# Fitting an antibody to the RecR Toprim domain

The surface this antibody Fv covers lies on the Toprim domain of recombination protein RecR from Mycolicibacterium smegmatis. On one side is a short turn and loop rich in leucine, proline and glycine. Beside it, two helices present hydrophobic side chains bordered by arginines and acidic residues. Every structure and binding effect described here is computed, and none is measured.

Target sequence: SLVCVVEEPKDVQAVERTREFRGRYHVLGGALDPLSGIGPEQLRIRELLNRIGERVEGVDVAEVIIATDPNTEGEATATYLVRMLRDIPGLTVTRIASGLP

Starting antibody: VH: QVQLQQSGPRLVRPSQTLSLTCAISGDSVSSEYVFWSWIRQSPSRGLEWLGRTYAGKKWLNDYAVSVKSRITVNPDTSRNQFTLQLNSVTPEDTALYYCARSQGTSVSPWIDYFDYWGQGTLVTVSS VL: QSALTQPASVSGSPGQSITISCTGTSSDMVSLEFVNWYQQHPDKAPKVLLYEATKRPSGVSSRFSGSKSGNTASLTISGLQAEDQADYHCSSQDIDGKFVFGGGTKLTVL

Residues are numbered sequentially along each chain. At the start, the heavy chain's CDR loops gather around the target's turn, from Leu32 to Pro40. The light chain covers target Ile45, Leu49, Tyr80 and Met84, and forms salt bridges with target Glu41, Arg46, Arg83, Arg86 and Asp87. Each variant is built on and compared with the template, meaning the best design so far.

## 1. Heavy Tyr33Met, Tyr54Glu and Gly56Trp

Heavy Tyr33 rests against target Leu35, heavy Gly56 grazes the same leucine, and heavy Tyr54 hydrogen-bonds to the backbone of target Pro34.

Computed binding goes down sharply, and the starting design remains the template. The variant has no reliably predicted placement, so its contacts cannot be read. A new charge and a bulky ring may disturb the fit around the turn, but the mutations cannot be judged separately.

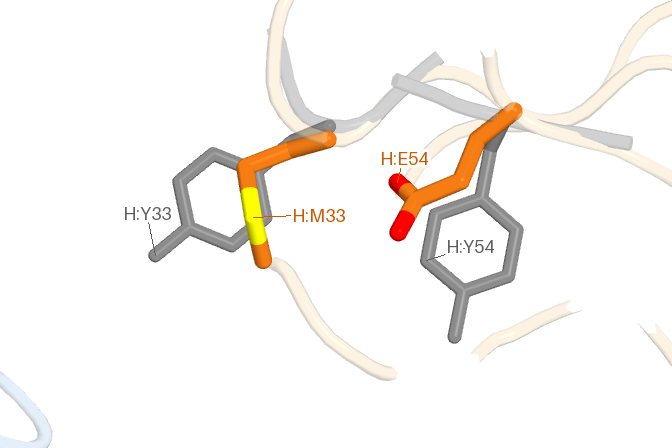
Heavy Tyr33Met and Tyr54Glu with the old binder laid onto the new pose, old side chains gray and new ones orange; target residues, blue in close-ups, are too distant to draw here. Only one of the repeated predictions is pictured each time, with dashes for its possible hydrogen bonds; the text goes by what most predictions agree on, which may be fewer bonds.

## 2. Heavy Leu60Ile and Trp110Lys, light Ile95Thr

Heavy Leu60 touches target Gly37, while heavy Trp110 spreads across target Leu32, Pro34, Gly39 and Pro40. Light Ile95 sits among target Ile45, Arg46, Leu49 and Met84.

With these mutations, computed binding goes down. Heavy Ile60 keeps the glycine contact, but heavy Lys110 leaves the loop for target Tyr80. Light Thr95 hydrogen-bonds to target Arg46 and Tyr80 while losing Ile45. The polar replacements probably give up too much hydrophobic contact.

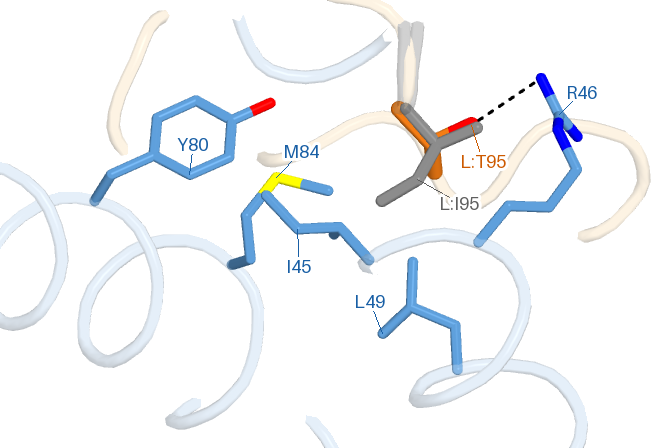
Light Ile95Thr among target Ile45, Arg46, Leu49, Tyr80 and Met84.

## 3. Heavy Ala55Phe and Val107Thr, light Ser31Asn

Heavy Ala55 and Val107 only brush target Leu35 and Ala76, respectively. Light Ser31, in CDR-L1, lies against target Met84.

Computed binding goes down. Both heavy replacements remain peripheral, and light Asn31 adds a hydrogen bond to the backbone of target Arg83. The cost may lie elsewhere, as heavy Trp110 loses target Leu32 and light Ile95 loses target Met84.

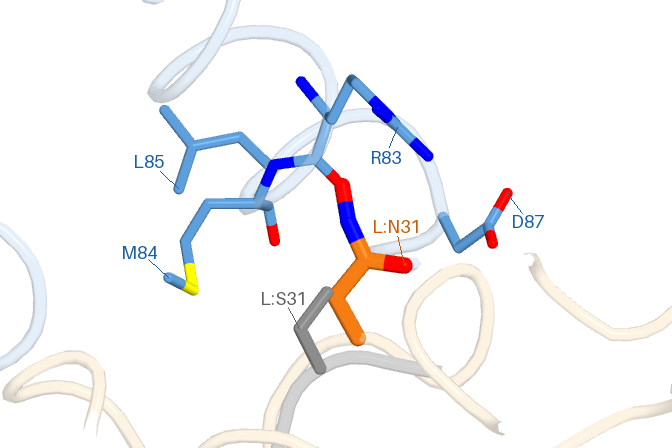
Light Ser31Asn beside target Arg83, Met84, Leu85 and Asp87.

## 4. Heavy Lys57Gln, light Met29Trp

Heavy Lys57, in CDR-H2, pairs its backbone with that of target Leu35 and hydrogen-bonds to target Ser36. Light Met29 touches target Leu49.

Computed binding holds about level, so the template stays. Heavy Gln57 preserves both hydrogen bonds, suggesting that they do not need lysine's charge. Light Trp29 reaches target Ile88 as well as Leu49, a gain perhaps offset by light Phe34 losing target Tyr80.

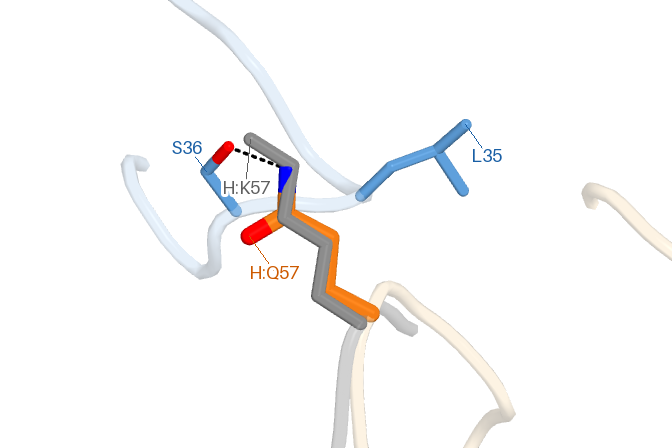
Heavy Lys57Gln with target Leu35 and Ser36.

## 5. Heavy Tyr33Val, light Glu33Tyr

Heavy Tyr33 leans on target Leu35. Light Glu33 lies along target Arg83 and forms a salt bridge with target Arg86, but also sits near the negative charge of target Asp87.

There is little change in computed binding. Heavy Val33 hardly reaches the leucine, and light Tyr33 hydrogen-bonds to target Arg83. Removing the glutamate takes away both an attraction and a repulsion, which may roughly cancel.

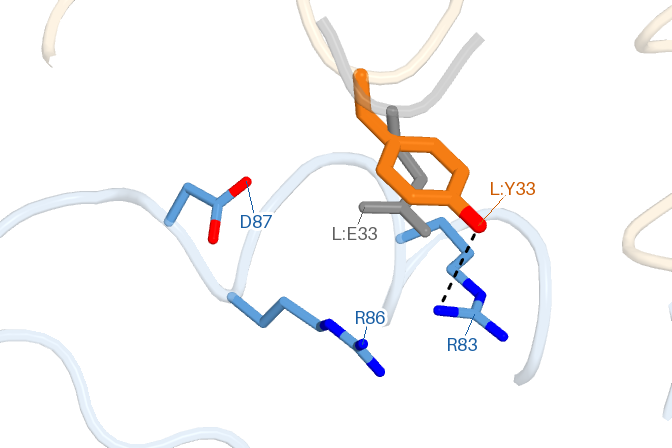
Light Glu33Tyr near target Arg83, Arg86 and Asp87.

## 6. Heavy Ser108Ile

Heavy Ser108, in CDR-H3, has no consistent contact with the target.

Computed binding goes up slightly, and this variant becomes the template. Heavy Ile108 settles against target Thr79 and Tyr80. Heavy Ile111 also meets that tyrosine, and light Glu33 gains a salt bridge and a backbone hydrogen bond with target Arg83. The larger, nonpolar side chain probably helps by covering helix surface that serine leaves open.

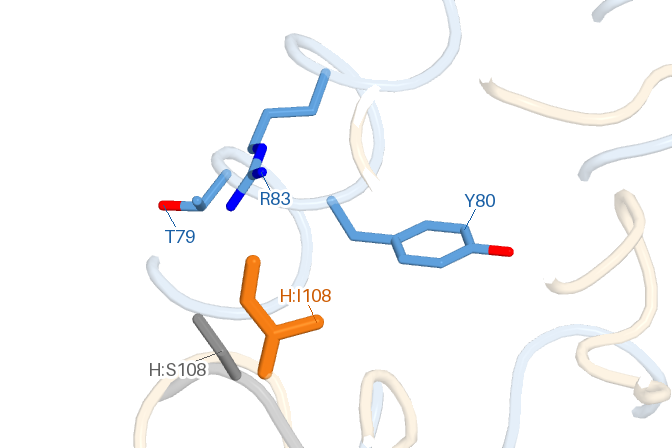
Heavy Ser108Ile with target Thr79, Tyr80 and Arg83.

## 7. Light Lys98Arg

Light Lys98, in CDR-L3, forms a salt bridge with target Glu41.

Although the charge is conserved, computed binding goes down. Arginine keeps the bridge, but heavy Ile108 loses target Tyr80 and light Ile95 loses target Met84. The local contacts offer no explanation; the larger side chain may nudge the whole antibody.

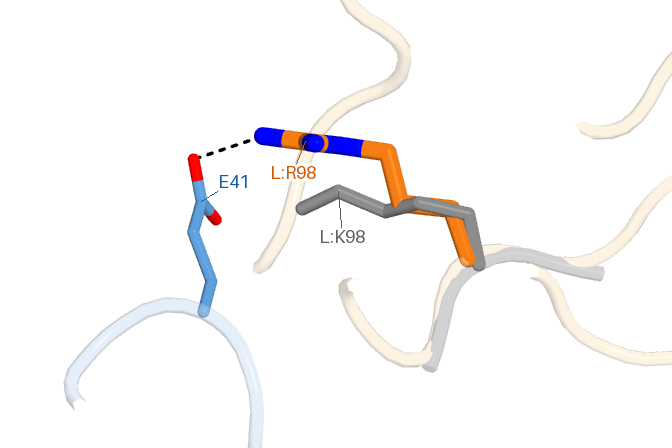
Light Lys98Arg opposite target Glu41.

## 8. Heavy Tyr33Ile, light Glu33Ser

In this template, heavy Tyr33 touches target Pro34 and Leu35. Light Glu33 bridges to target Arg83 and Arg86, still close to Asp87.

Computed binding stays about the same. Heavy Ile33 makes no lasting contact, while light Ser33 hydrogen-bonds to target Arg86. Neither original side chain seems essential, perhaps because heavy Lys57 now covers target Leu35 and heavy Ile108 reaches target Arg83.

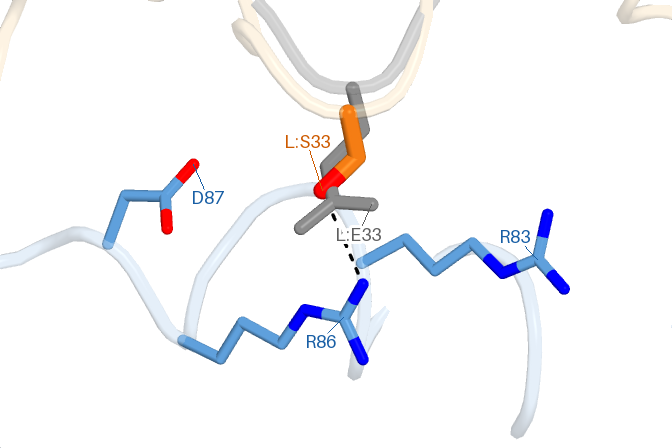
Light Glu33Ser near target Arg83, Arg86 and Asp87.

## 9. Light Ser31Val and Asp94Val

Light Ser31 contacts target Met84, and light Asp94 skims target Tyr80.

The pair sends computed binding down. Light Val31 keeps the methionine contact, and light Val94 only grazes target Arg46. The valines apparently find little new surface to bury, while heavy Ile108 slips off target Tyr80.

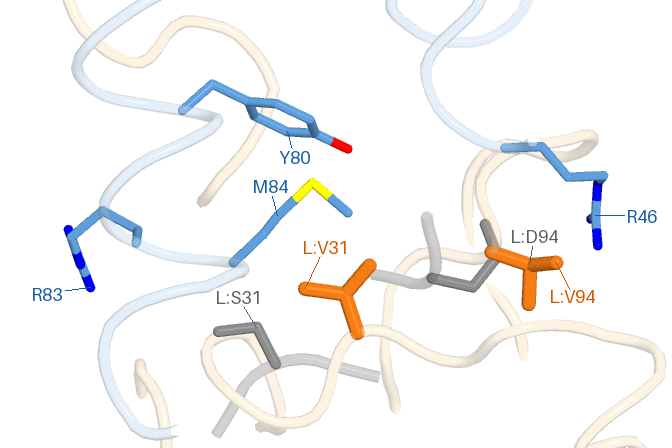
Light Ser31Val and Asp94Val with target Arg46, Tyr80, Arg83 and Met84.

## 10. Light Ser31Asp

Here light Ser31, the neighbor of target Met84, is mutated alone.

Computed binding goes down. Light Asp31 leaves the methionine and makes only glancing contact with target Asp87 and Ile88. A carboxylate is probably ill suited to a spot between hydrophobic residues and another acid. The asparagine and valine variants also fit a preference for small, neutral serine, though both carry other mutations.

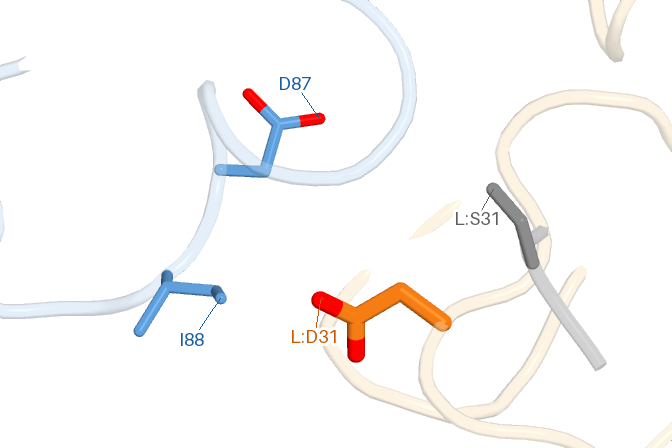
Light Ser31Asp near target Asp87 and Ile88, with the old binder laid onto the new pose.

## 11. Heavy Leu60Tyr, light Ile95Val

Heavy Leu60, in CDR-H2, touches only target Gly37. Light Ile95 contacts target Ile45, Arg46, Leu49 and Met84, and its backbone hydrogen-bonds to target Tyr80.

Computed binding goes up, and both mutations join the template. Light Val95 keeps all of isoleucine's contacts. Heavy Tyr60 lies over target Ser36 and Gly37 and hydrogen-bonds to the serine's backbone, while heavy Tyr54 closes in on target Pro34 and Gly37. A flat ring with a hydroxyl suits exposed backbone, making the new tyrosine a plausible cause, although this variant does not isolate it.

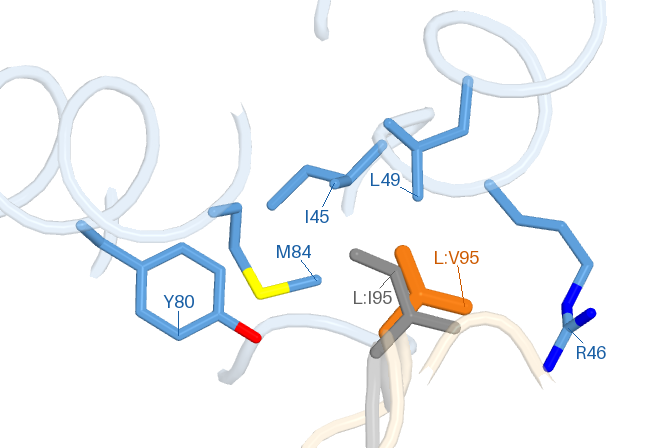
Light Ile95Val among target Ile45, Arg46, Leu49, Tyr80 and Met84.

## 12. Heavy Glu32Gln and Val107Leu, light Glu33Val

Heavy Glu32 touches target Leu35, and heavy Val107 now rests on target Thr79. Light Glu33 holds its salt bridges to target Arg83 and Arg86.

Computed binding is essentially unchanged. Heavy Gln32 keeps its contact, while heavy Leu107 and light Val33 merely skim the target. Changes elsewhere may balance out: heavy Trp110 gains target Tyr80, but light Met29 loses target Leu49.

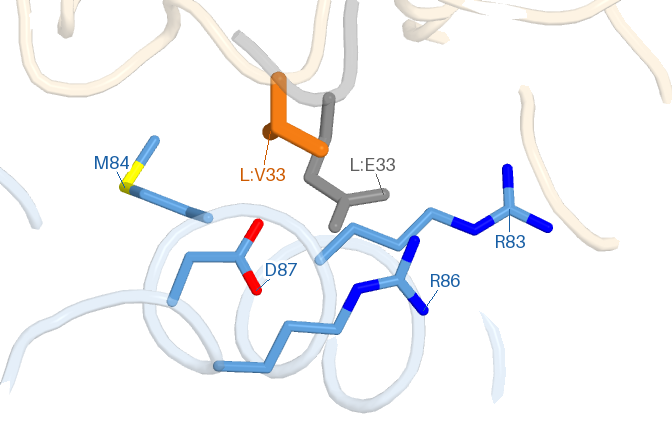
Light Glu33Val with target Arg83, Met84, Arg86 and Asp87.

## 13. Heavy Glu32Gln and Val107Leu, light Met29Leu

The same heavy mutations, at residues touching target Leu35 and Thr79, now accompany one at light Met29, which lies against target Leu49.

Again, computed binding hardly moves. Heavy Gln32 and light Leu29 keep their predecessors' partners, and heavy Leu107 just brushes target Ala76. These look like roughly even exchanges.

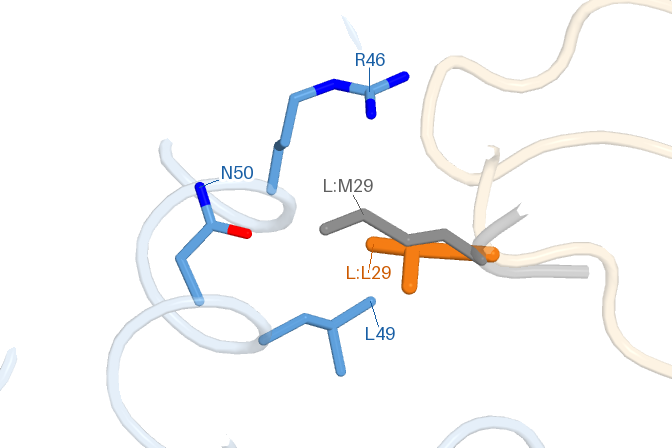
Light Met29Leu beside target Arg46, Leu49 and Asn50.

## 14. Heavy Val107Leu, light Met29Leu and Glu33Val

In the template, heavy Val107 meets target Thr79, light Met29 meets target Leu49, and light Glu33 pairs with target Arg83 and Arg86.

Computed binding goes up, and all three mutations are carried forward. Light Leu29 moves onto target Ile52 and Ile88, light Val30 also reaches target Ile88, and light Val33 rests on target Met84. Heavy Leu107 stays marginal.

CDR-L1 appears to reseat on hydrophobic surface when both of its mutations are present. However, variants 12 and 13 also carry heavy Glu32Gln, so keeping that glutamate could be part of the difference.

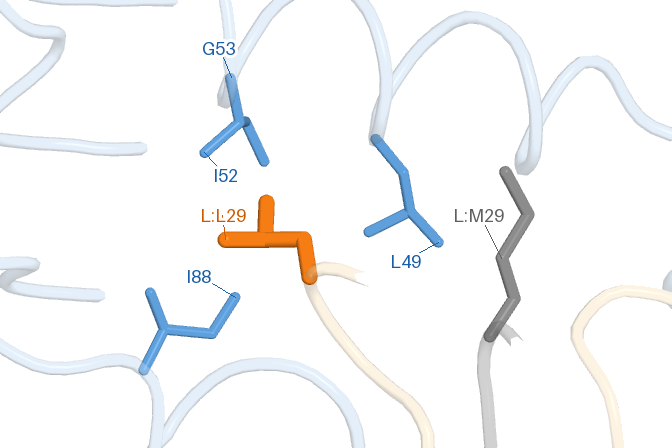
Light Met29Leu near target Leu49, Ile52, Gly53 and Ile88, with the old binder laid onto the new pose.

## 15. Heavy Ala55Phe and Ile111Tyr

Heavy Ala55 sits at the fringe of target Leu35, while heavy Ile111, in CDR-H3, fits against target Tyr80 and Arg83.

Computed binding goes down steeply. Heavy Phe55 remains peripheral, heavy Tyr111 has no stable contact, and neighboring heavy Trp110 loses its hold on target Ile38. Tyrosine may be too large for the isoleucine's place. Heavy Ala55Phe, also present in variant 3, could share the cost.

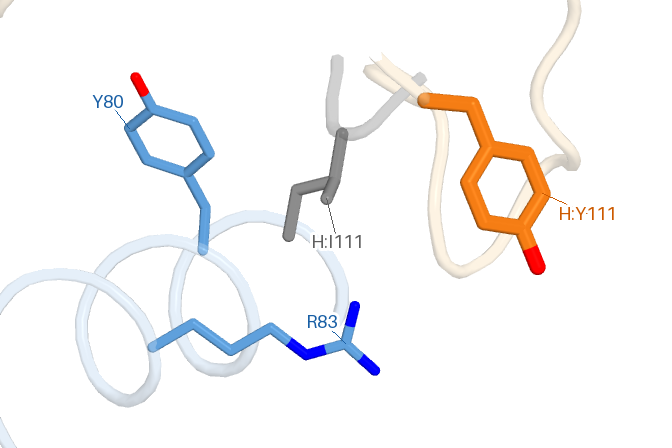
Heavy Ile111Tyr with target Tyr80 and Arg83.

## 16. Heavy Lys57Met, Tyr60Leu and Leu107Arg

Heavy Lys57 and Tyr60 both hydrogen-bond to target Ser36, and heavy Leu107 grazes target Ala76.

Computed binding goes down by a wide margin, leaving the template in place. Heavy Met57 retains the backbone pairing with target Leu35, and heavy Leu60 touches target Gly37, but both bonds to target Ser36 disappear. A looser hold on the turn is a likely reason, though heavy Arg107, now against target Thr72, may contribute.

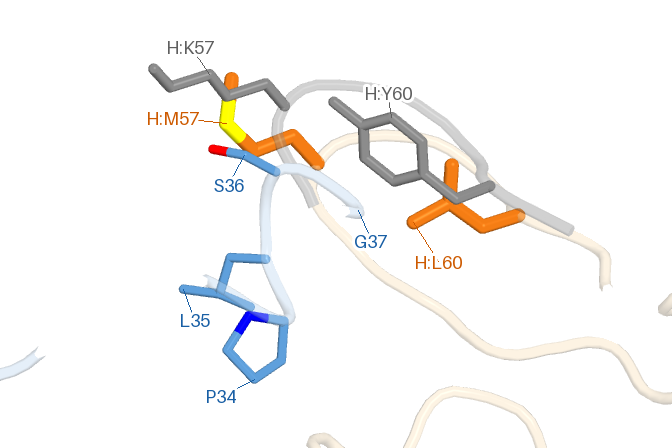
Heavy Tyr60Leu and Lys57Met with target Pro34, Leu35, Ser36 and Gly37.

## The final design and what RecR asks of a binder

Variant 14 is the best design overall, with computed binding far above that of the start. It carries heavy Leu60Tyr, Val107Leu and Ser108Ile, plus light Met29Leu, Glu33Val and Ile95Val.

Final sequence: VH: QVQLQQSGPRLVRPSQTLSLTCAISGDSVSSEYVFWSWIRQSPSRGLEWLGRTYAGKKWYNDYAVSVKSRITVNPDTSRNQFTLQLNSVTPEDTALYYCARSQGTSLIPWIDYFDYWGQGTLVTVSS VL: QSALTQPASVSGSPGQSITISCTGTSSDLVSLVFVNWYQQHPDKAPKVLLYEATKRPSGVSSRFSGSKSGNTASLTISGLQAEDQADYHCSSQDVDGKFVFGGGTKLTVL

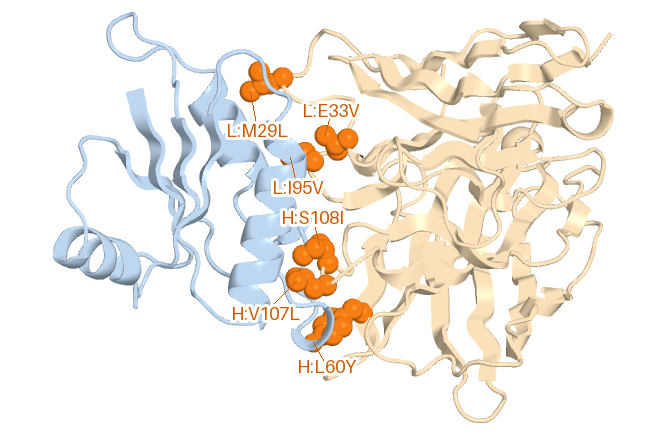
The final complex, with the target pale blue, the binder pale orange and side chains that differ from the start as orange spheres.

At the target's turn and loop, the predictions favor aromatic rings and hydrogen bonds. Heavy Trp110 spans the loop, heavy Tyr54 covers target Pro34 and Gly37, and heavy Tyr60 bonds to target Ser36 alongside a polar residue at heavy 57, lysine or perhaps glutamine.

On the helices, they favor medium-sized aliphatic side chains. Heavy Ile108 and Ile111 cover target Thr79, Tyr80 and Arg83, valine or isoleucine at light 95 meets target Ile45 and Leu49, and light Leu29 and Val33 together reach target Ile52, Met84 and Ile88. Around this patch, light Glu52, Lys68 and Lys98 pair with target Arg83, Asp87 and Glu41, respectively. Heavy 33 appears comparatively tolerant.

The predictions argue most directly against aspartate at light 31 and arginine at light 98. Less certainly, because the mutations come in groups, they disfavor bulky rings at heavy 55, 56 and 111, new charges at heavy 54, 107 and 110, and giving up the hydrogen bonds to target Ser36.